# Side-chain substitutions in an antibody Fv against an anti-sigma factor antagonist

Target, an anti-sigma factor antagonist from Actinomycetes (possibly one domain of it): MSETTERPLRPGGLAIRSGAVGSLVLVRLSGALDLATADDLADVLDTQLRTGRDIVLDCTGLDFMAVVGMSLMLGTHRAARAKGRRLIVVTGGNRAVLRPLSVTRVDVLLHLAASIDDACAELSGLAPGSRG

Starting Fv: VH: EVQLQQSGPELVQPGASVKISCKTSGYSYTIPYIHWVKQSHGKSLEWIGGIYIDTGATSYKQSFKDKATLTVDKSSSTAYMELNSLTSEDSAVYYCATTNMDYWGQGTLVTVSA VL: DILLTQSPAILSVSPGERVSFSCRASQSVLPLFHWFQQRINGSPRLLIEYVSFSESGIPSRFSGSGSGTDFTLTINSVESEDIADYYCQQSIPTVLTFGSGTKLEIK

A model of the two together, with the target as the first chain:
């Protein structure tokens, strides 16, 4: 028992916080999005897709993102569009997210935003200046 | 860990200008935008404007457009706010804050002597 | 400007009591609504963002809720360290505004 409790905490693991905020849902991530954690996120995103709300996925708290995470983002993007809804991925300046998206060119296939405020304002029709 | 370090307190005469600095450090991601906020003694917080660190693009609350000028030195990751034509109404603590306002500077007290 | 009306200006409660702070917006700002704490001589501290998301390190006794234009910050069981001013804020880009604040006092 003490031998197994001294196993160092692995870098990684994924914390997911989600909730409806007005007419959309905010899903906030911290930690590592990889093969070991992607199913947890997939379950949350599938649940939110069934609600018919637009989704803001906050990736600013990720310290690592593997290819499976990008595949999940693309799959969710397509599923939302099929229901007339949108997924906006918030990256901020997080290089752990931006670099893999850029290298694979997945960034041009997704709707990215610099901040949650920008994403939410766009989805809610609250963006100043750019709307008139 | 993100830190915003502001310049020290200022005591100035009416009609003068003052320039306040906000040096950012300790971030594991690029901070895209810095806000500036005014707080007069015993009063609420008032958003002044903000600036994108990478581009220097600014936005201002309308009432501060002729009062404040925001600039940035990208090489030192330092944002600046200059206040011009100071009056006693400009006496306040001025804060800088990160994009999400989850990190704030310690504040800079500006006192305009009567 | 989007007006945020906080009431009352002062809340005075005993330790361990439940307290709620009220803020009303003059128009829809959902979900761009947040709560800040400011202790005497301190900088503002983000407590709750996007109506109900607690910041890292915020004690679980703090919670936020809201619908329409009416928003509430709740402290489940007030502690002496909670003596502070509390501000609501809306963050619609380029037109951010704060409420006038509610002072929490402990009897």
């Amino acid at each position: 028992m003490s031998e197994t409790t001294e196993r160092p905490l692995r870098p990684g693991g994924l914390a997911i916080r989600s909730g409806a905020v007005g007419s959309l849902v905010l899903v906030r991530l911290s930690g590592a999005l990889d093969l070991a954690t992607a199913d947890d996120l997939a379950d949350v995103l599938d649940t939110q897709l069934r609600t018919g709300r637009d989704i803001v996925l906050d990736c600013t708290g990720l310290d690592f993102m593997a290819v499976v995470g990008m595949s999940l983002m693309l799959g969710t993007h397509r599923a939302a569009r099929a229901k007339g809804r949108r997924l906006i991925v918030v990256t901020g300046g997080n290089r752990a997210v931006l670099r893999p998206l850029s290298v694979t060119r997945v960034d041009v296939l997704l709707h990215l935003a610099a901040s949650i405020d920008d994403a939410c304002a766009e989805l809610s029709g609250l963006a100043p200046g750019s709307r008139g | 860990e993100v830190q915003l370090q502001q310049s020290g307190p200022e005591l100035v005469q009416p009609g003068a200008s003052v320039k306040i600095s906000c040096k950012t450090s300790g971030y594991s991601y690029t901070i895209p935008y810095i806000h500036w906020v005014k707080q007069s003694h015993g009063k609420s917080l008032e958003w002044i404007g903000g600036i994108y660190i990478d581009t220097g693009a600014t936005s201002y609350k309308q009432s501060f457009k002729d009062k404040a000028t925001l600039t940035v030195d990208k090489s030192s990751s330092t944002a600046y706010m200059e206040l011009n034509s100071l009056t006693s109404e400009d006496s306040a603590v001025y804060y800088c804050a990160t994009t999400n306002m989850d990190y704030w500077g310690q504040g800079t007290l500006v006192t305009v002597s009567a | 400007d989007i007006l945020l009306t906080q009431s009352p200006a002062i809340l005075s409660v005993s330790p361990g009591e439940r307290v709620s702070f009220s803020c009303r917006a003059s128009q829809s700002v959902l979900p761009l609504f947040h709560w800040f704490q400011q202790r005497i001589n301190g900088s503002p501290r983000l407590l709750i963002e996007y109506v109900s998301f607690s910041e890292s390190g915020i004690p679980s006794r703090f919670s936020g809720s809201g619908s329409g234009t009416d928003f509430t910050l709740t402290i489940n069981s007030v502690e002496s360290e909670d003596i502070a001013d509390y501000y609501c804020q809306q963050s619609i880009p380029t037109v951010l505004t704060f409420g006038s604040g509610t002072k929490l006092e402990i009897k």

The site spanned target strand residues, including R17, V21, L26 and R28, and a helix bearing I116, D117, C120 and A121. The light chain made most of the starting contacts, with CDR-L2 mainly over the strands and CDR-L1 and CDR-L3 toward the helix.

Binder residues carry H: or L: for heavy or light chain, target residues have no prefix, and numbering is sequential along each chain. All structures and outcomes here are a model's predictions, unverified by experiment.

## CDR-L1 and CDR-L2 around V21

The first design was L:L32V + L:S52I + L:L96P: predicted binding improved over the starting Fv. In CDR-L2, L:S52 had lacked a stable partner, whereas isoleucine reached T4, G19 and V21, a plausible gain in nonpolar burial. The shorter L:V32 kept D117 and C120 but gave up A121, and L:96 had no lasting contact either way.

The binder also shifted, losing the hydrogen bond from L:S91 to D117 and moving L:I92 from L126 to D117. No substitution could be credited alone, and all three went forward as the current lead.

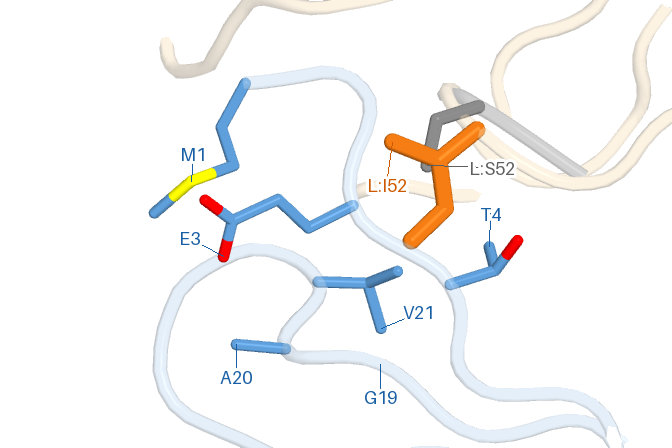
L:S52I beside target T4, G19 and V21, with the old side chain gray, the new one orange and target residues blue. Throughout, dashed lines are the polar contacts of just the one model drawn; the text counts only contacts that most of the models share.

Once L:I52Y + L:S54D was introduced, the predicted interaction weakened sharply. The lead had used L:I52 against the V21 patch and the backbone of L:S54 to hydrogen-bond with R17, but this variant could not be placed reliably. Tyrosine may have been too bulky for the patch, although the added charge could also have mattered.

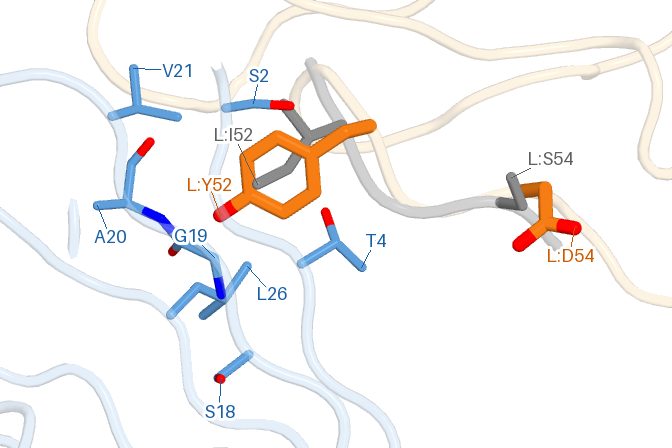
L:I52Y + L:S54D near target T4, S18, G19 and V21.

The CDR-L1 variant L:L30Y + L:V32K was predicted to bind far more loosely than the current lead. L:L30 had rested against S124, and L:V32 against D117 and C120. No dependable complex emerged to show new contacts. Lysine near an aspartate can form a salt bridge, but fitting a long charged chain and an aromatic ring against this helix may have cost too much.

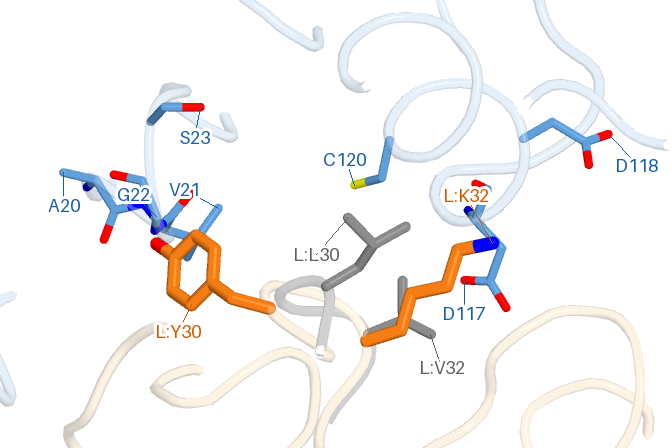
L:L30Y + L:V32K laid onto the earlier pose, near target V21, G22, D117 and C120.

Next came L:P31Q + L:I52N: computed binding deteriorated severely against the current lead. Both outgoing residues had touched V21, and their replacements left the binding geometry uncertain. Polar amides would presumably be poor partners for a valine side chain, which offers no hydrogen bonds to replace those made with water.

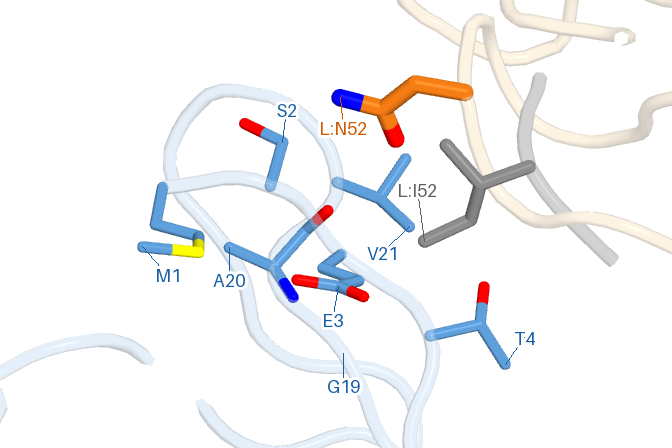
L:I52N beside target T4, G19 and V21.

## The strand face at R17 and R28

With H:N100R + L:S54V in place, the modelled interaction strengthened. Valine preserved the hydrogen bond to R17, which used the binder's backbone and did not need serine's hydroxyl. In CDR-H3, H:N100 had made no consistent contact, and the new arginine sat near R28, a normally repulsive pairing. These contacts did not explain the gain, but both substitutions joined the current lead.

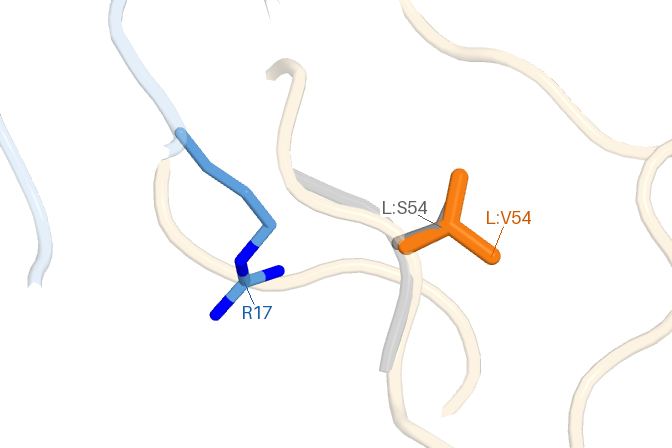
L:S54V next to target R17.

The design H:T30I + H:S59N + L:F53T + L:S91A came out as a much looser predicted binder than the current lead. Neither heavy-chain position had engaged the target steadily, and L:S91 had only grazed D117 and R131. L:F53, however, had lain across T4, R17, S18, L26 and R28. Threonine cannot cover that much surface, making loss of the ring the main suspect, though there was no trustworthy pose to inspect.

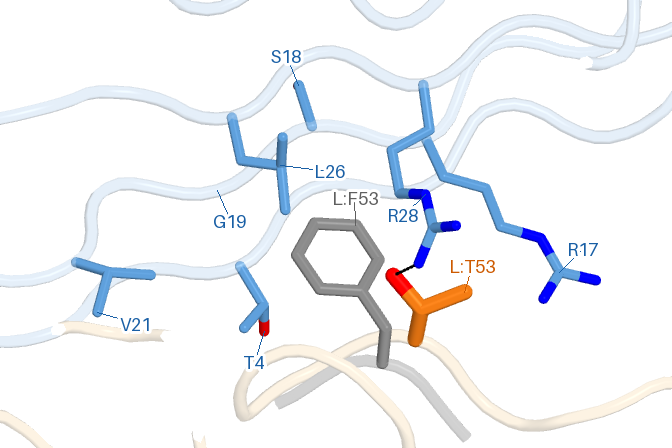
L:F53T among target T4, R17, S18, L26 and R28.

For L:P31V + L:I52T, predicted binding fell far below the current lead. L:V31 kept V21 and added L24, while L:T52 traded isoleucine's packing against S2, T4, G19 and V21 for hydrogen bonds to T4. The binder moved, the bond from L:V54 to R17 broke, and L:Y50 and L:I92 lost their packing against D117. The new hydrogen bonds apparently did not repay those losses.

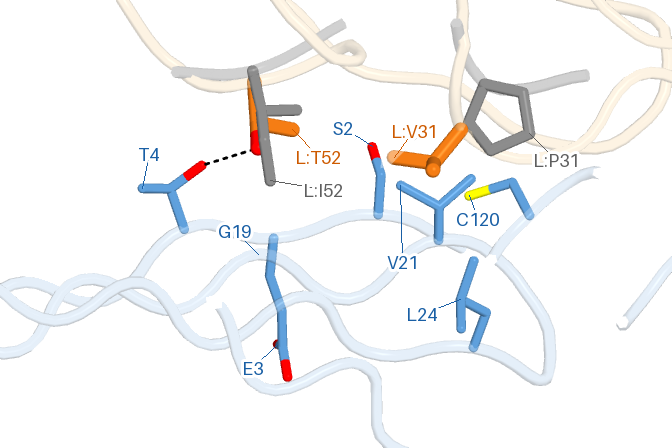
L:P31V + L:I52T with target T4, G19, V21 and L24.

After H:Y29N + L:Y50I + L:V54Y + L:I92H went in, the computed interaction weakened greatly. H:Y29 had no regular partner in the lead, but L:V54 had bonded to R17 and L:I92 had touched D117. L:Y50 had bridged strands and helix, contacting L26, R28 and I116 and hydrogen-bonding to D117. Isoleucine lacks both its ring and its hydroxyl, a plausible cause, although four substitutions and an unresolved pose left the blame open.

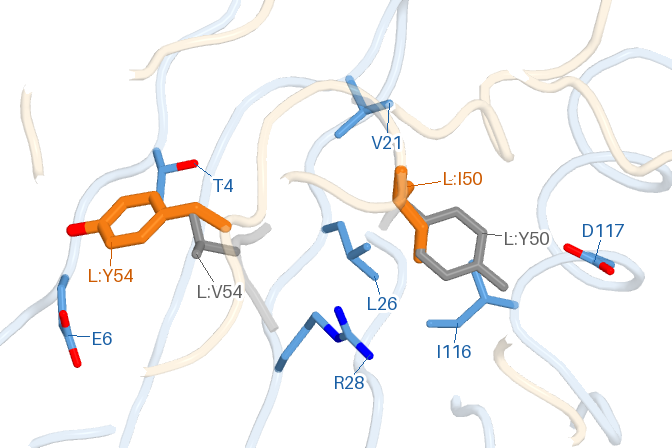
L:Y50I + L:V54Y with target T4, L26, R28, I116 and D117.

The variant L:I52L + L:P93G was predicted to be looser than the current lead. Leucine retained G19 and V21 but missed S2 and T4, and glycine removed a faint CDR-L3 contact with L126. As the pose changed, L:L30 and L:V32 lost their hold on the helix. Isoleucine's branching may have fitted better than leucine's, or glycine may have made CDR-L3 too flexible.

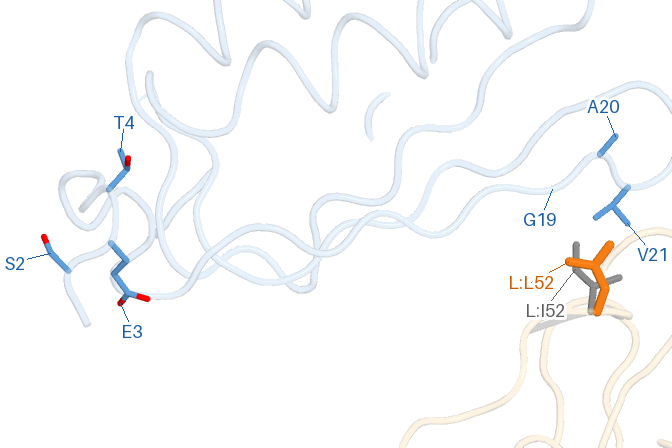
L:I52L beside target S2, T4, G19 and V21.

## The helix around D117

Then came H:Y29I + L:Y50E: modelled binding deteriorated drastically versus the current lead, with no credible placement of the binder. Since H:Y29 in CDR-H1 had not been holding the target, L:Y50E was the likelier cause. It removed the ring from L26 and I116 and would put a negative charge near D117, which any attraction to R28 might not offset.

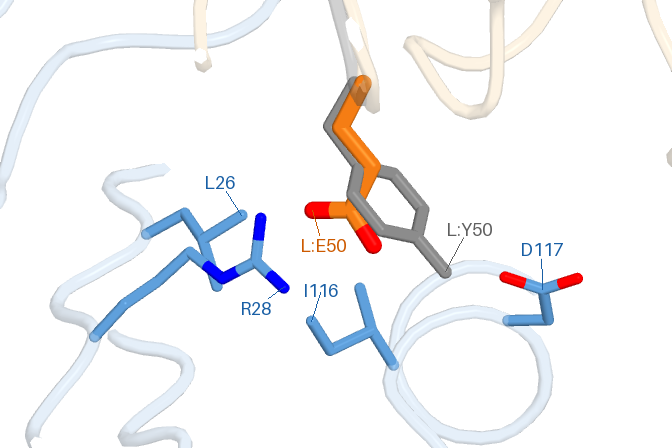
L:Y50E laid onto the earlier pose, among target L26, R28, I116 and D117.

Once L:P31A + L:V54S + L:S91T + L:P93L was introduced, the predicted interaction grew stronger. Alanine still met V21, and the restored L:S54 kept the backbone bond to R17. In CDR-L3, marginal contacts became firmer, with L:T91 hydrogen-bonding to D117 and L:L93 settling against L126. Meanwhile L:L30 gained L24 and L123, and L:I92 moved from D117 to A121. A better fit around the helix probably contributed, and this design became the current lead.

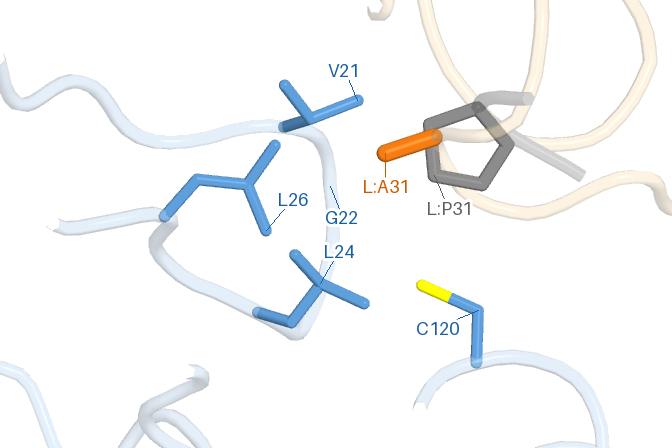
L:P31A near target V21, L24 and C120.

The CDR-L1 design L:L30S + L:F33L was predicted to bind more tightly than the current lead. Serine only skimmed L24, C120 and S124, where leucine had made fuller contact. L:33 had no persistent target contact before or after, and L:L93 eased away from L126. The contacts did not account for the improvement, though an effect on loop shape was possible. Both substitutions were carried forward.

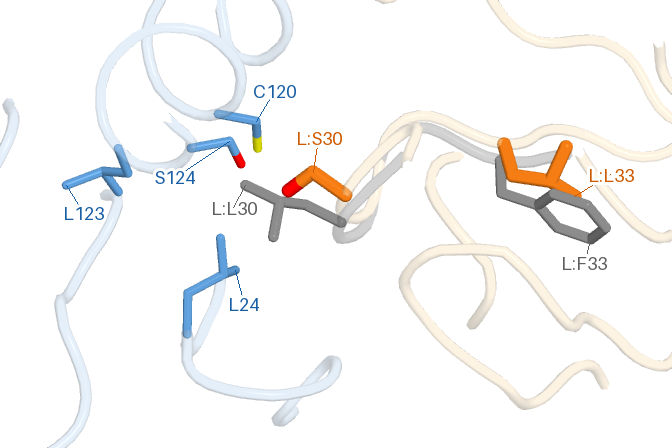
L:L30S + L:F33L with target L24, C120, L123 and S124.

## CDR-L3, the target's tail and the R28 patch

With L:F53L + L:T94Y, expected binding declined relative to the current lead. In CDR-L3, tyrosine turned a glancing contact with the tail into packing along G129 to G132, with a backbone hydrogen bond to G132. L:S30 also gained a hydrogen bond to S124. However, L:L53 held only R17 and R28, dropping T4, S18 and L26, and L:Y50 lost R28. Contacts with a potentially mobile tail seemed a poor exchange for aromatic coverage of the strands.

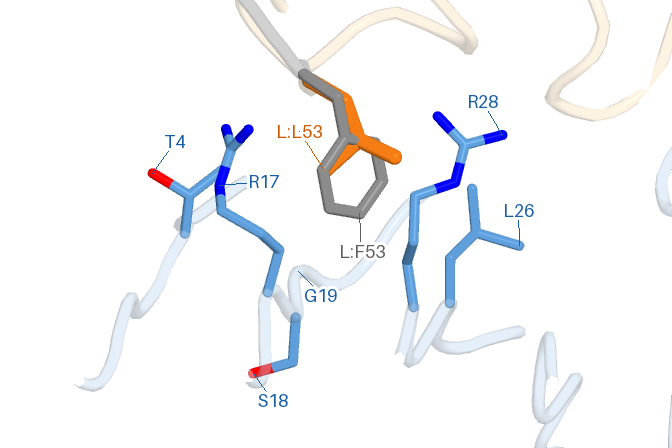
L:F53L among target T4, R17, S18, L26 and R28.

When L:E49R + L:F53L + L:T91I + L:L93N was introduced, the modelled interaction became far weaker, and no reliable arrangement was found. Framework residue L:E49 had formed a salt bridge with R28, so arginine would be expected to bring repulsion. The design also removed the L:F53 ring and the L:T91 hydroxyl that bonded to D117, while L:L93 had only brushed L126 and R131. Several losses probably added up.

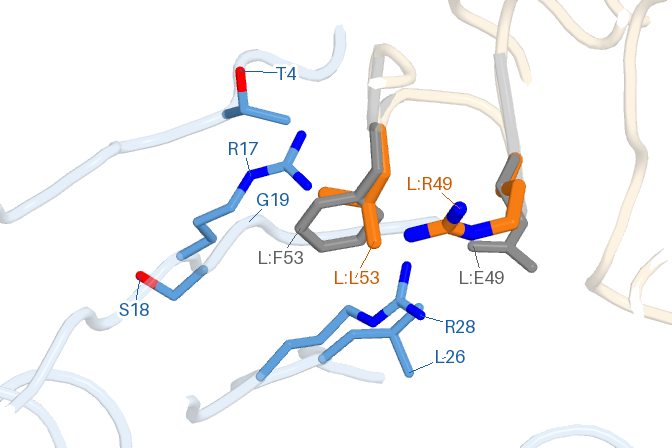
L:E49R + L:F53L laid onto the earlier pose, near target R17, L26 and R28.

The variant L:I92L + L:T94S was predicted to be about on par with the current lead. Leucine kept A121, exchanged L126 for C120 and made a backbone hydrogen bond to R131. Serine, like threonine before it, scarcely reached the tail. These conservative CDR-L3 substitutions appeared to be an even trade and were not kept.

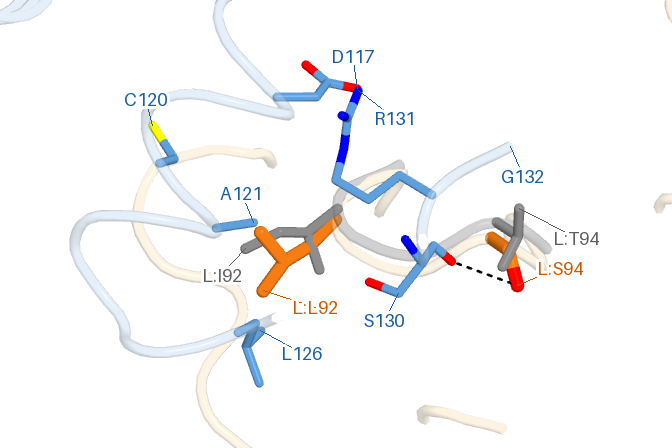
L:I92L + L:T94S with target C120, A121, L126 and R131.

## The interface as a whole

The best design was the lead established by L:L30S + L:F33L. It had a confidently modelled interface and was predicted to bind far better than the starting Fv. In total it carried H:N100R + L:L30S + L:P31A + L:L32V + L:F33L + L:S52I + L:S91T + L:P93L + L:L96P.

Its sequence: VH: EVQLQQSGPELVQPGASVKISCKTSGYSYTIPYIHWVKQSHGKSLEWIGGIYIDTGATSYKQSFKDKATLTVDKSSSTAYMELNSLTSEDSAVYYCATTRMDYWGQGTLVTVSA VL: DILLTQSPAILSVSPGERVSFSCRASQSVSAVLHWFQQRINGSPRLLIEYVIFSESGIPSRFSGSGSGTDFTLTINSVESEDIADYYCQQTILTVPTFGSGTKLEIK

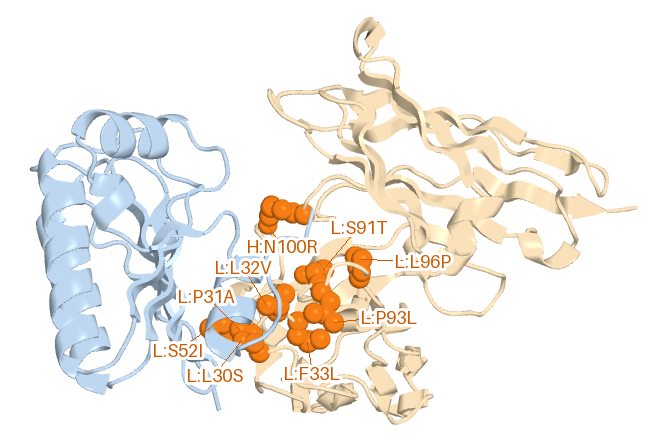
The whole final complex, with the target pale blue, the binder pale orange and side chains that differ from the start as orange spheres.

Because substitutions always came in groups, preferences at single positions remained inferences. The predictions favored an interface centered on CDR-L2 and its neighboring framework: an acid at L:49 for R28, tyrosine at L:50 between L26 and D117, isoleucine at L:52 over G19 and V21, and phenylalanine at L:53 across the strands. Serine and valine both supported the backbone bond from L:54 to R17.

Around that core, they favored compact side chains at L:30 to L:32, threonine at L:91 to hydrogen-bond with D117, and isoleucine or leucine at L:92 against A121. They disfavored designs with polar or bulky replacements for L:I52, loss of either aromatic ring, a positive charge at L:49 or a negative one at L:50, or extra tail contacts gained at the expense of the strand face.